The binder covers a patch of helices and loops on a thioredoxin-like protein from Flavobacteriaceae. One part of this surface is rich in lysine and arginine, another in aspartate and glutamate, and each includes a loop tryptophan. The binder is an antibody Fv, with residues numbered sequentially along each chain. All structures are computed, and every effect comes from comparing predicted interfaces, with nothing measured experimentally.

Target sequence: MNKFLALIIVMVCFINCEAQPDPTSFSDAALNGVFVDSKGDAHSLQSVLETHQGKTILIDVWASWCRDCIVSLPDLNAVQNEYADVVFVFLSIDKTEKSWKKGIRKYHIKGEHYFMSDGWDSAFSEFVDLDWVPRYMVIDKEGHIALFRAVKITDPKIKEHLN

Starting design: VH: EVQLVQSGAEVKKPGESLKISCKGSGYEVEHYYLGWVRQMPGKGLEWMGDILPIVGDITYSEKFKVQVTISADKSISTAYLQWSSLKASDTAMYYCARDLGPGGGPYSPGLAYWGQGTLVTVSS VL: DIVMTQTPLSLSVTPGQPASISCRSSQSLVTRKGINYLHWYLQKPGQSPQLLIYKASTRFSGVPDRFSGSGSGTDFTLKISRVEAEDVGVYYCSQDPQDPPTFGQGTKVEIK

The predicted pose of the binder on its target:
């Protein structure tokens, strides 16, 4: 009785132990995360998303020191030209605001720009389990995370979610 | 192979200027922070500041920000540490060091690669 | 500035015996994800410092497995399971989650 019941319980646990699916919404901690704009004004992730309610958003997490980010810019520019109705939001993990602003100017990066002062350790970075830059995410017109993780702008999943 | 090669030892008098160099090779030099560390004779290690050459962003330790100038020349993959007027108390070993760097992953500021050091002796 | 305090400042070890070095920070070095921005360096006589351990417990490439790091928050330990003659030198801990990066005073390790 007890050994048979214990075996059934163990089997049910194994059957129901699946890998966690990608999040489709941001946590409260991530939504309250602080982003600094080019004027030095603080915004929450939530306020940035609300500003663009009803629009598709491509999030590009980058840094001025990131060679792969910079090499990807021509392909990114092509996506910007093809999808003119998509909002491109750039989140920088640069060590300093100075490096961030100089990088935008040096590479002529067009879009909406924010600085995350806590970089890799920001509430946003923790939620998305940031382990690489560049990092791309797509937020759909309903405000849900449609693509949680891509590391190449040429990833076909990106364009699948931009229509 | 990552290498940092520093300029040779210097013997100077108080009031003289000096510019020492650190040439990087085996990596994309301009995309990594390059730091300077002082070691006074018989003493420990002191971080002086760093530079990110691609954008020319320089951070100084408060202790050193009026005493030295950090710069880089991206075209020759070289960083510099410079004094306008040396003091006897500037006698020390000076190292350049590069952090672990990004590799596309989480930034780790640990100093993974070090130059051989430049001994600066300032005496009358 | 975050103060890094090492103990002991000097250590004499019989070859083949273990050694342990403590490092204490004046402020916590752990992030919300449990990452400790604490690093260990060895400066052998007449040489530049070399990275041994980063983020408290990760060995740098080429570092022998007799070196291990542990600890979290404010208290950290470097252990050498079997000290060899080539391990002689001054060991430094450092932090850099706060500007400026700071180093401990160093621990001189000698062979008896």
């Amino acid at each position: 009785m007890n050994k048979f019941l214990a075996l059934i319980i163990v089997m049910v646990c194994f059957i129901n132990c699946e890998a966690q699916p990608d999040p489709t919404s941001f946590s409260d901690a991530a939504l309250n995360g602080v982003f600094v704009d080019s004027k030095g004004d603080a915004h929450s992730l939530q306020s940035v998303l609300e500003t663009h309610q009803g629009k598709t958003i491509l999030i590009d997490v980058w840094a001025s020191w990131c060679r792969d980010c910079i090499v990807s810019l021509p392909d990114l520019n092509a996506v910007q030209n093809e999808y003119a109705d998509v909002v491109f939001v750039f989140l920088s993990i640069d060590k300093t605001e100075k490096s961030w602003k100089k990088g935008i100017r040096k590479y002529h990066i067009k879009g909406e720009h924010y600085f995350m002062s806590d970089g890799w350790d920001s509430a946003f970075s923790e939620f998305v389990d940031l382990d690489w830059v560049p990092r791309y995410m797509v937020i759909d017109k309903e405000g849900h995370i449609a693509l949680f993780r891509a590391v190449k702008i040429t990833d076909p999943k990106i364009k699948e979610h931009l229509n | 192979e990552v290498q940092l090669v520093q300029s040779g030892a210097e013997v100077k008098k108080p009031g003289e200027s000096l510019k020492i160099s650190c040439k990087g090779s085996g990596y994309e030099v301009e995309h990594y922070y390059l730091g300077w560390v002082r070691q006074m004779p018989g003493k420990g290690l002191e971080w002086m500041g760093d530079i990110l050459p691609i954008v020319g962003d320089i951070t100084y330790s408060e202790k050193f920000k009026v005493q030295v100038t950090i710069s880089a020349d991206k075209s020759i993959s070289t960083a510099y540490l410079q004094w306008s007027s040396l003091k006897a108390s500037d006698t020390a070993m000076y190292y350049c060091a590069r952090d672990l760097g990004p590799g596309g992953g989480p930034y780790s500021p640990g100093l993974a690669y070090w130059g051989q050091g430049t001994l600066v002796t300032v005496s009358s | 500035d975050i103060v890094m305090t090492q103990t002991p400042l000097s250590l004499s070890v019989t070859p083949g015996q273990p050694a342990s070095i403590s490092c204490r920070s004046s402020q916590s070095l752990v992030t919300r994800k449990g990452i400790n921005y604490l690093h260990w360096y060895l400066q052998k006589p007449g040489q530049s410092p070399q990275l041994l351990i980063y983020k408290a417990s990760t060995r740098f490439s080429g570092v022998p497995d007799r070196f291990s790091g542990s600890g979290s928050g404010t208290d950290f330990t470097l252990k050498i399971s079997r000290v060899e003659a080539e391990d002689v030198g001054v060991y430094y801990c450092s932090q850099d989650p706060q500007d400026p990066p700071t180093f401990g005073q160093g621990t001189k390790v000698e062979i008896k």

At the outset, the heavy-chain loops CDR-H1 and CDR-H2 face the basic part, around target Trp65 and from Lys95 to Lys106. CDR-H3 reaches target Trp120, while the light-chain loop CDR-L1 meets target Asp121, Glu126 and Asp129. Each variant is built on the running best, initially the starting design, and compared with it.

The heavy-chain mutation p.Gly56Ala is computed to be unfavorable. This CDR-H2 glycine forms a backbone hydrogen bond with target Lys102, and the alanine variant has no reliable pose. Glycine allows backbone angles that are costly for other residues, so even an added methyl group may disturb the loop shape behind that bond.

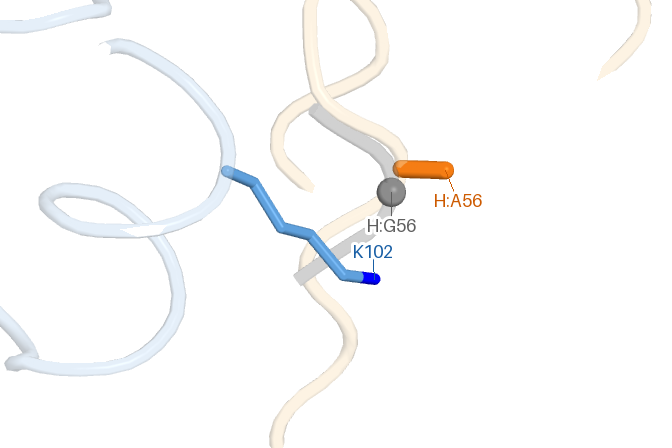
Heavy-chain p.Gly56Ala beside target Lys102; close-ups show the old side chain in gray, the new one in orange and target residues in blue. These views use one predicted model apiece and draw its polar contacts as dashes; the text goes by what most predictions agree on, which may be fewer bonds.

For heavy-chain p.Pro106Ala, in CDR-H3, the predicted effect is negative. The proline rests against target Trp120 and Asp131, whereas the variant cannot be placed with confidence. Alanine offers less nonpolar surface and restrains the backbone less, and either difference could account for the loss.

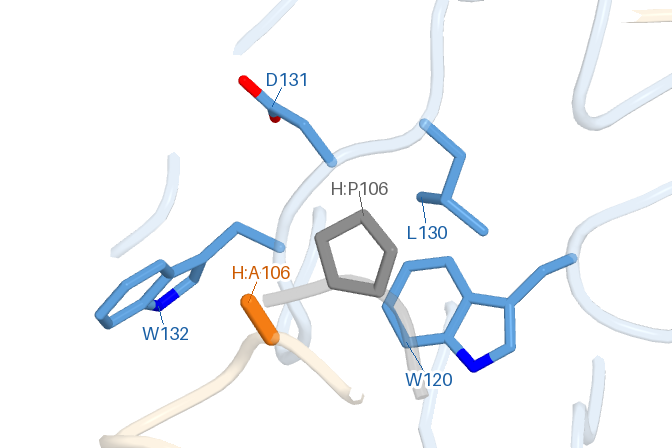
Heavy-chain p.Pro106Ala with target Trp120, Leu130, Asp131 and Trp132.

With heavy-chain p.Ile54Glu, the modelled interaction gets weaker. This CDR-H2 isoleucine lies against target Lys106. Glutamate could in principle pair with that lysine, but no dependable pose emerges to support a salt bridge. A lysine has a long hydrocarbon stem as well as a charged tip, and nonpolar packing along the stem may be what matters here.

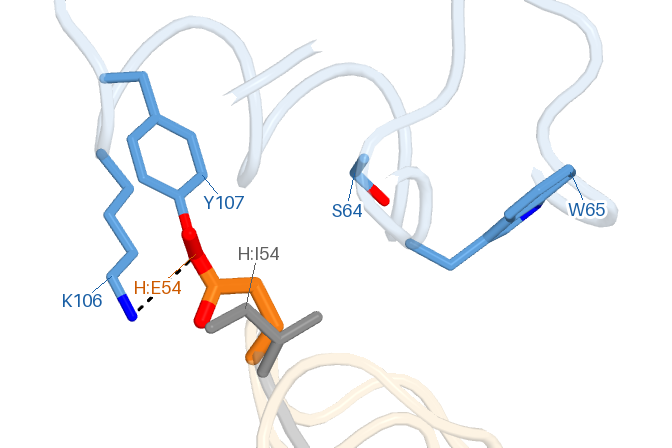
Heavy-chain p.Ile54Glu among target Ser64, Trp65, Lys106 and Tyr107.

Heavy-chain p.Asp57Leu, in the same loop, is predicted to destabilize the complex greatly. The aspartate hydrogen-bonds to target Thr96 and Ser99, forms a salt bridge with Lys98, and fits against Lys98 and Ser99. Leucine has a similar branched shape, but its side chain can make none of those polar bonds. Their loss is the likely cause, although the variant's own contacts are uncertain.

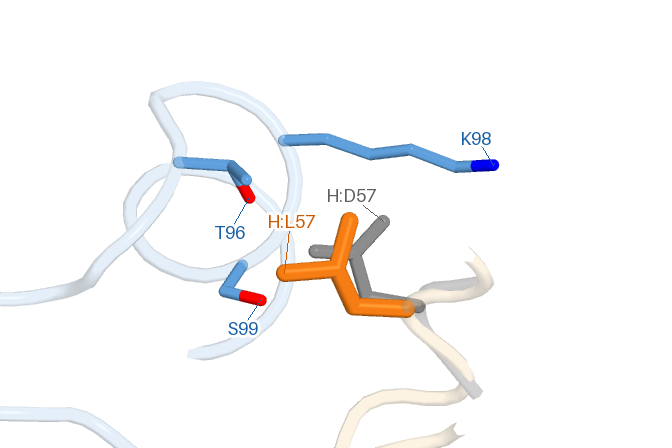
Heavy-chain p.Asp57Leu laid onto the earlier design's pose, with target Thr96, Lys98 and Ser99.

The predicted effect of heavy-chain p.Ile54Lys is strongly negative. A positive side chain replaces the isoleucine that touches target Lys106, and the binding geometry becomes unclear. Both charges fare worse than isoleucine, which suggests a preference for nonpolar contact. Repulsion from target Lys106 could explain why lysine costs more than glutamate.

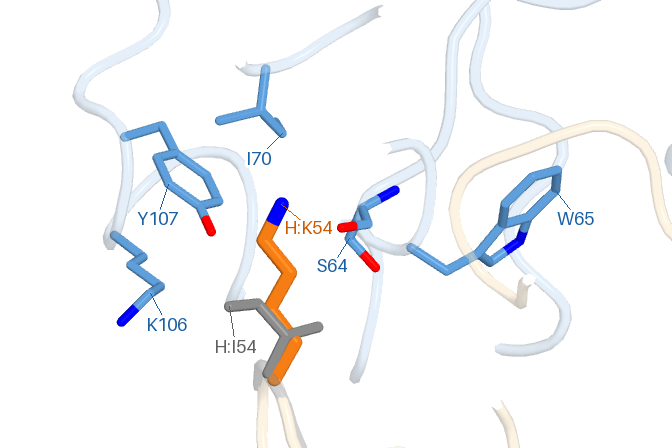
Heavy-chain p.Ile54Lys superimposed on the earlier design's pose, with target Ser64, Trp65, Ile70, Lys106 and Tyr107.

In CDR-H3, heavy-chain p.Pro102Tyr makes the modelled interaction weaker. The proline only grazes target Trp65, and the tyrosine variant has no trustworthy placement, so the contacts explain little. Proline may help to shape the loop, or the site may accommodate a large ring poorly.

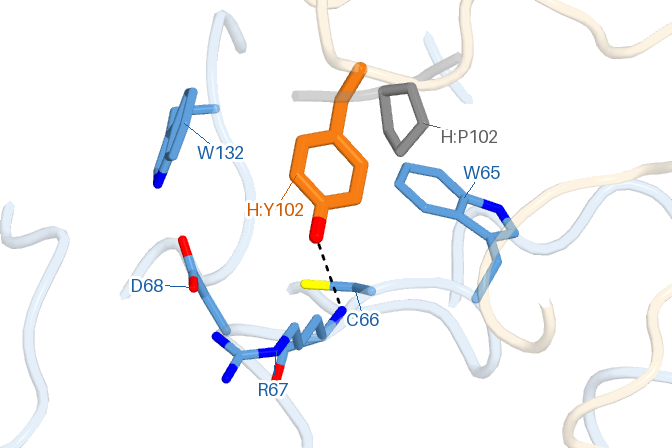
Heavy-chain p.Pro102Tyr near target Trp65, Cys66, Arg67, Asp68 and Trp132.

Heavy-chain p.Tyr33Glu, in CDR-H1, is computed to be highly unfavorable. The tyrosine lies against target Lys95, and where the glutamate would sit is unresolved. That lysine already has a salt-bridge partner in heavy-chain Asp50. A second carboxylate may therefore crowd negative charge together while giving up the broad packing surface of the aromatic ring.

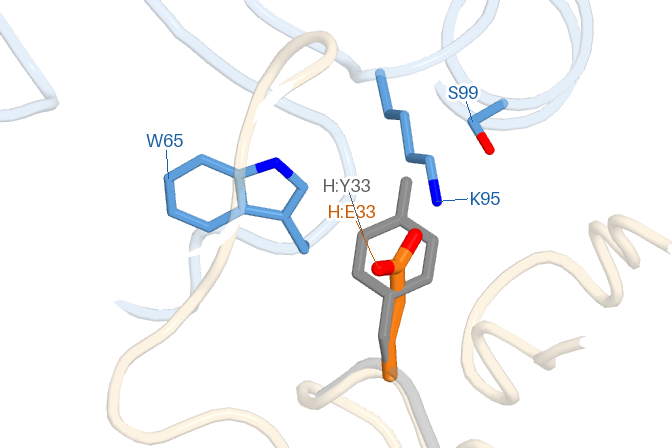
Heavy-chain p.Tyr33Glu laid onto the earlier design's pose, with target Trp65, Lys95 and Ser99.

Heavy-chain p.His31Phe, also in CDR-H1, is predicted to stabilize the complex greatly. Histidine hydrogen-bonds to the backbone of target Trp65 and touches Arg67. Phenylalanine gives up that bond but packs against both residues, suggesting that a hydrophobic ring suits the flat indole and guanidinium groups better than a polar one. Elsewhere, heavy-chain Tyr107 gains contact with target Asp131, and heavy-chain Gly104 loses its backbone hydrogen bond with target Val133, so the effect may not be wholly local. This variant becomes the running best.

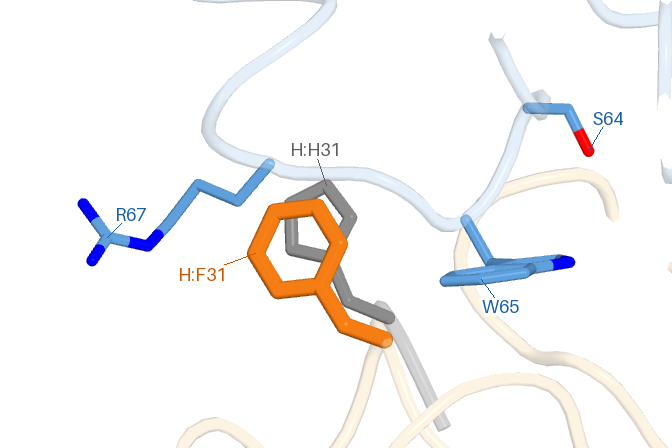
Heavy-chain p.His31Phe with target Ser64, Trp65 and Arg67.

On this background, heavy-chain p.Asp57Tyr has a strongly negative predicted effect. The aspartate still hydrogen-bonds to target Thr96 and Ser99 and sits against Lys98 and Ser99, while the variant yields no reliable pose. Tyrosine can form hydrogen bonds, but its hydroxyl lies much farther from the backbone and is uncharged. Together with the leucine result, this points to a site suited to a short, acidic side chain.

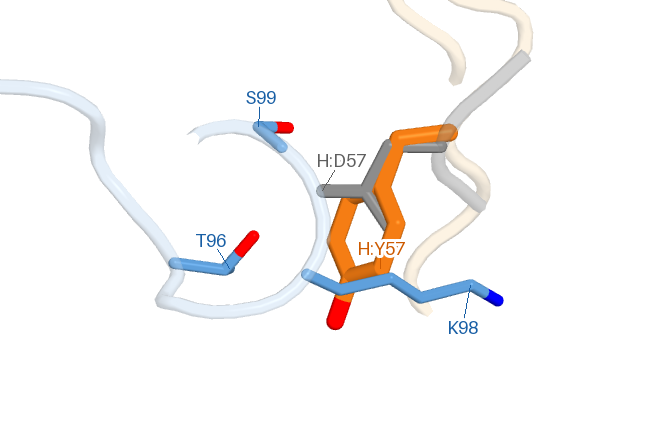
Heavy-chain p.Asp57Tyr overlaid on the earlier design's pose, with target Thr96, Lys98 and Ser99.

With light-chain p.Thr31Tyr, the modelled interaction gets much weaker. This CDR-L1 threonine nestles against target Asp121. The variant's arrangement is uncertain, but a bulky ring may not fit the same space and could displace light-chain Arg32 and Lys33 from the acidic surface.

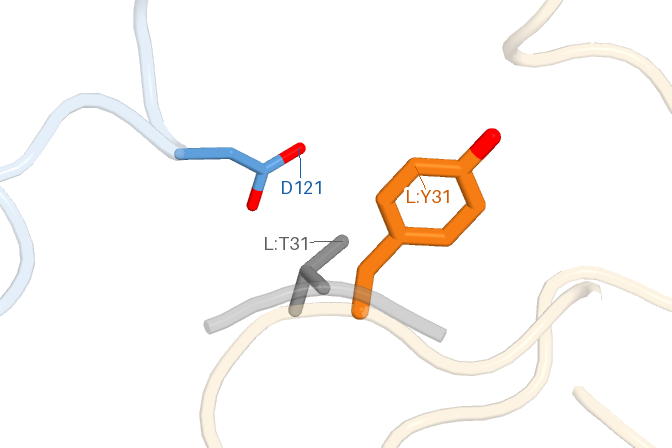
Light-chain p.Thr31Tyr beside target Asp121.

The heavy-chain mutation p.Ile58Asp, in CDR-H2, is computed to be favorable. Isoleucine makes only marginal contact with target Lys98, whereas aspartate forms a salt bridge with it. The gain probably comes from adding a charge pair where there is little packing to lose, unlike the acidic substitutions at heavy-chain positions 33 and 54. The mutation joins heavy-chain Phe31 in the running best.

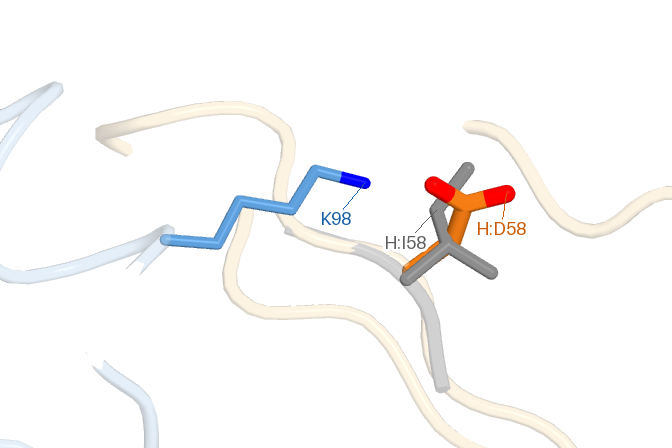
Heavy-chain p.Ile58Asp beside target Lys98.

Heavy-chain p.Pro102Trp is predicted to destabilize the complex markedly. In the running best, this proline rests on target Trp65, and tryptophan contacts target Trp120 instead. Heavy-chain Tyr107 also loses a hydrogen bond to the backbone of target Asp131, and light-chain Lys33 no longer packs against target Glu126. As with tyrosine at this position, a large aromatic residue seems a poor substitute for the compact proline, perhaps because it disturbs the fit of the surrounding loops.

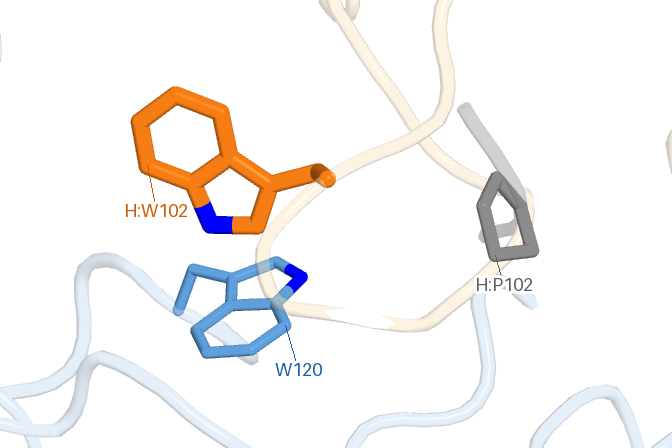
Heavy-chain p.Pro102Trp with target Trp120, the old binder laid onto the new pose.

For heavy-chain p.Glu28Asp, in CDR-H1, the predicted effect is essentially neutral. Glutamate both packs against target Arg67 and forms a salt bridge with it, and the shorter aspartate keeps only the salt bridge. The extra packing thus appears to contribute little while the charge pair is preserved. The running best retains glutamate.

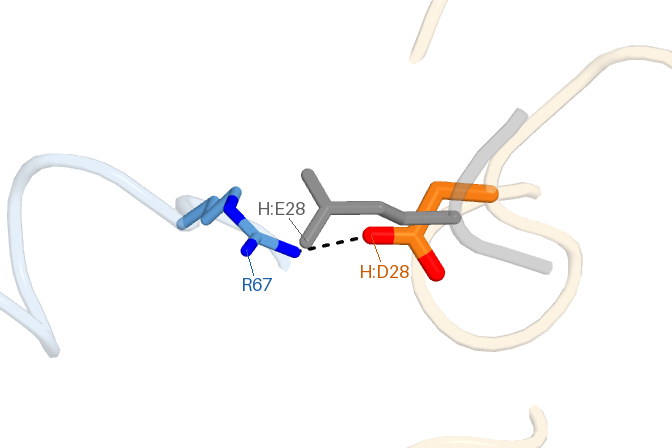
Heavy-chain p.Glu28Asp beside target Arg67.

Heavy-chain p.Ile54Lys, now in a chain carrying Phe31 and Asp58, is computed to be highly unfavorable. Isoleucine still leans on target Lys106, and the lysine variant again lacks a dependable pose. The gains elsewhere do not appear to make a positive charge next to that target lysine any more tolerable.

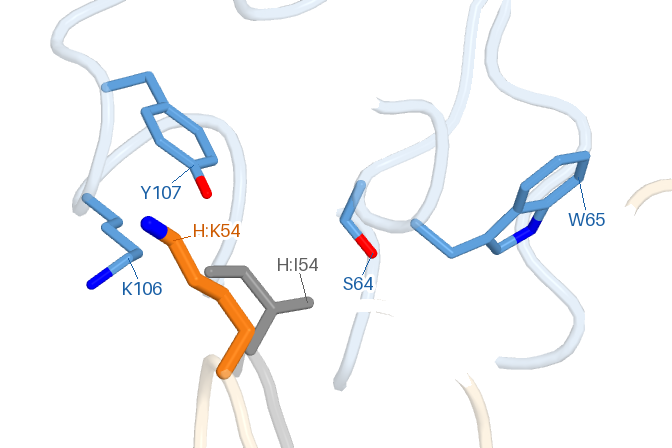
Heavy-chain p.Ile54Lys laid onto the earlier design's pose, with target Ser64, Trp65, Lys106 and Tyr107.

With heavy-chain p.Val55Thr, in CDR-H2, the modelled interaction gets much weaker. Valine sits against Ser99 and Lys102 on a target helix. Threonine keeps both contacts and adds a hydrogen bond to Ser99 and a backbone hydrogen bond to Lys102. However, heavy-chain Gly56 loses its own bond to target Lys102, and heavy-chain Tyr107 loses its bond to the backbone of target Asp131. These losses, with the cost of stripping water from a hydroxyl, may outweigh the new bonds, even though the two side chains are almost identical in shape.

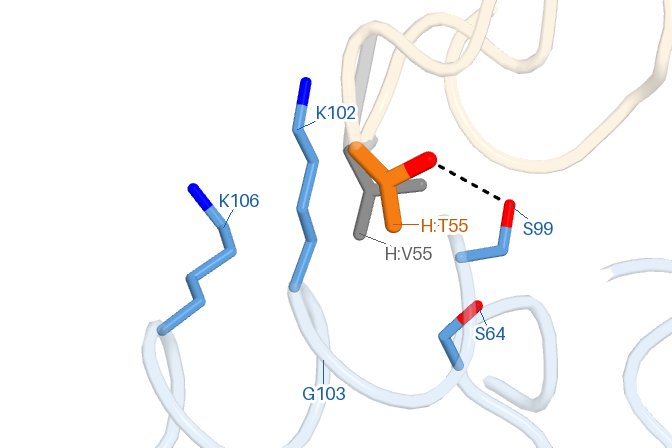
Heavy-chain p.Val55Thr with target Ser64, Ser99, Lys102, Gly103 and Lys106.

The predicted effect of light-chain p.Lys33Arg, in CDR-L1, is positive. In the running best, lysine lies against target Glu126 and hydrogen-bonds to the backbone of Leu130. Arginine preserves both contacts and adds a hydrogen bond to the backbone of target Trp120 and a salt bridge with Asp129. Its guanidinium group can donate hydrogen bonds in several directions, which plausibly suits this cluster of oxygen atoms. Light-chain Tyr37 also gains a hydrogen bond to target Asp121, while heavy-chain Tyr107 loses its bond to the backbone of target Asp131. The mutation is carried forward.

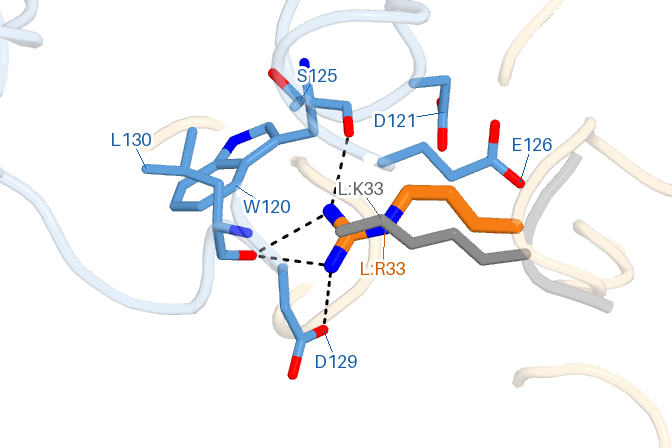
Light-chain p.Lys33Arg among target Trp120, Asp121, Ser125, Glu126, Asp129 and Leu130.

The best design overall combines heavy-chain p.His31Phe and p.Ile58Asp with light-chain p.Lys33Arg. Its modelled interaction is much stronger than that of the starting design, and its interface is predicted with confidence.

Final design: VH: EVQLVQSGAEVKKPGESLKISCKGSGYEVEFYYLGWVRQMPGKGLEWMGDILPIVGDDTYSEKFKVQVTISADKSISTAYLQWSSLKASDTAMYYCARDLGPGGGPYSPGLAYWGQGTLVTVSS VL: DIVMTQTPLSLSVTPGQPASISCRSSQSLVTRRGINYLHWYLQKPGQSPQLLIYKASTRFSGVPDRFSGSGSGTDFTLKISRVEAEDVGVYYCSQDPQDPPTFGQGTKVEIK

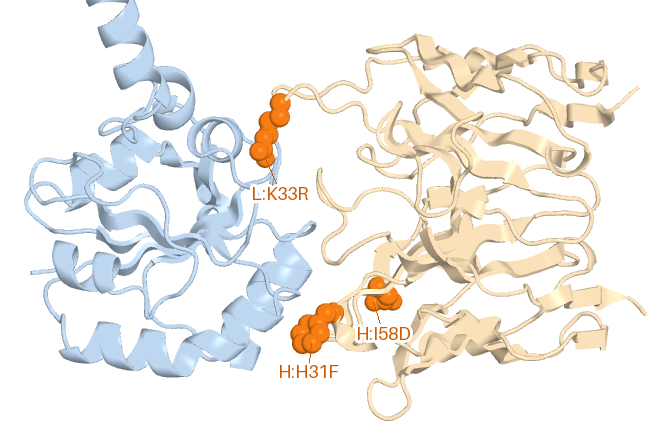
The whole final complex, with the target in pale blue, the binder in pale orange and the side chains that differ from the start as orange spheres.

On the basic part of this target, the predictions favor nonpolar packing combined with well-placed acids. Heavy-chain position 31 does best with a hydrophobic aromatic ring against target Trp65 and Arg67, while heavy-chain Leu52 and Pro102 also contact that tryptophan. Heavy-chain Tyr33, Ile54 and Val55 supply packing against target Lys95, Lys106 and Lys102, respectively. Aspartates are favored at heavy-chain positions 57 and 58, where both pair with target Lys98 and the former also bonds to Thr96 and Ser99. Heavy-chain Asp50 pairs with target Lys95, and either acid serves at heavy-chain position 28, opposite target Arg67.

On the acidic part, the predictions favor positive hydrogen-bond donors, with light-chain Arg32 meeting target Glu126 and light-chain Arg33 reaching target Asp129 and the nearby backbone. A compact residue suits light-chain position 31, and proline suits heavy-chain position 106, against target Trp120. The changes computed to be worth avoiding are large aromatic rings at light-chain position 31 or heavy-chain position 102, a charge of either sign at heavy-chain position 54, glutamate for heavy-chain Tyr33, a hydroxyl at heavy-chain position 55, and the loss of heavy-chain Gly56, Asp57 or Pro106. Across these variants, a new charge is favored where it gains a partner without sacrificing established packing.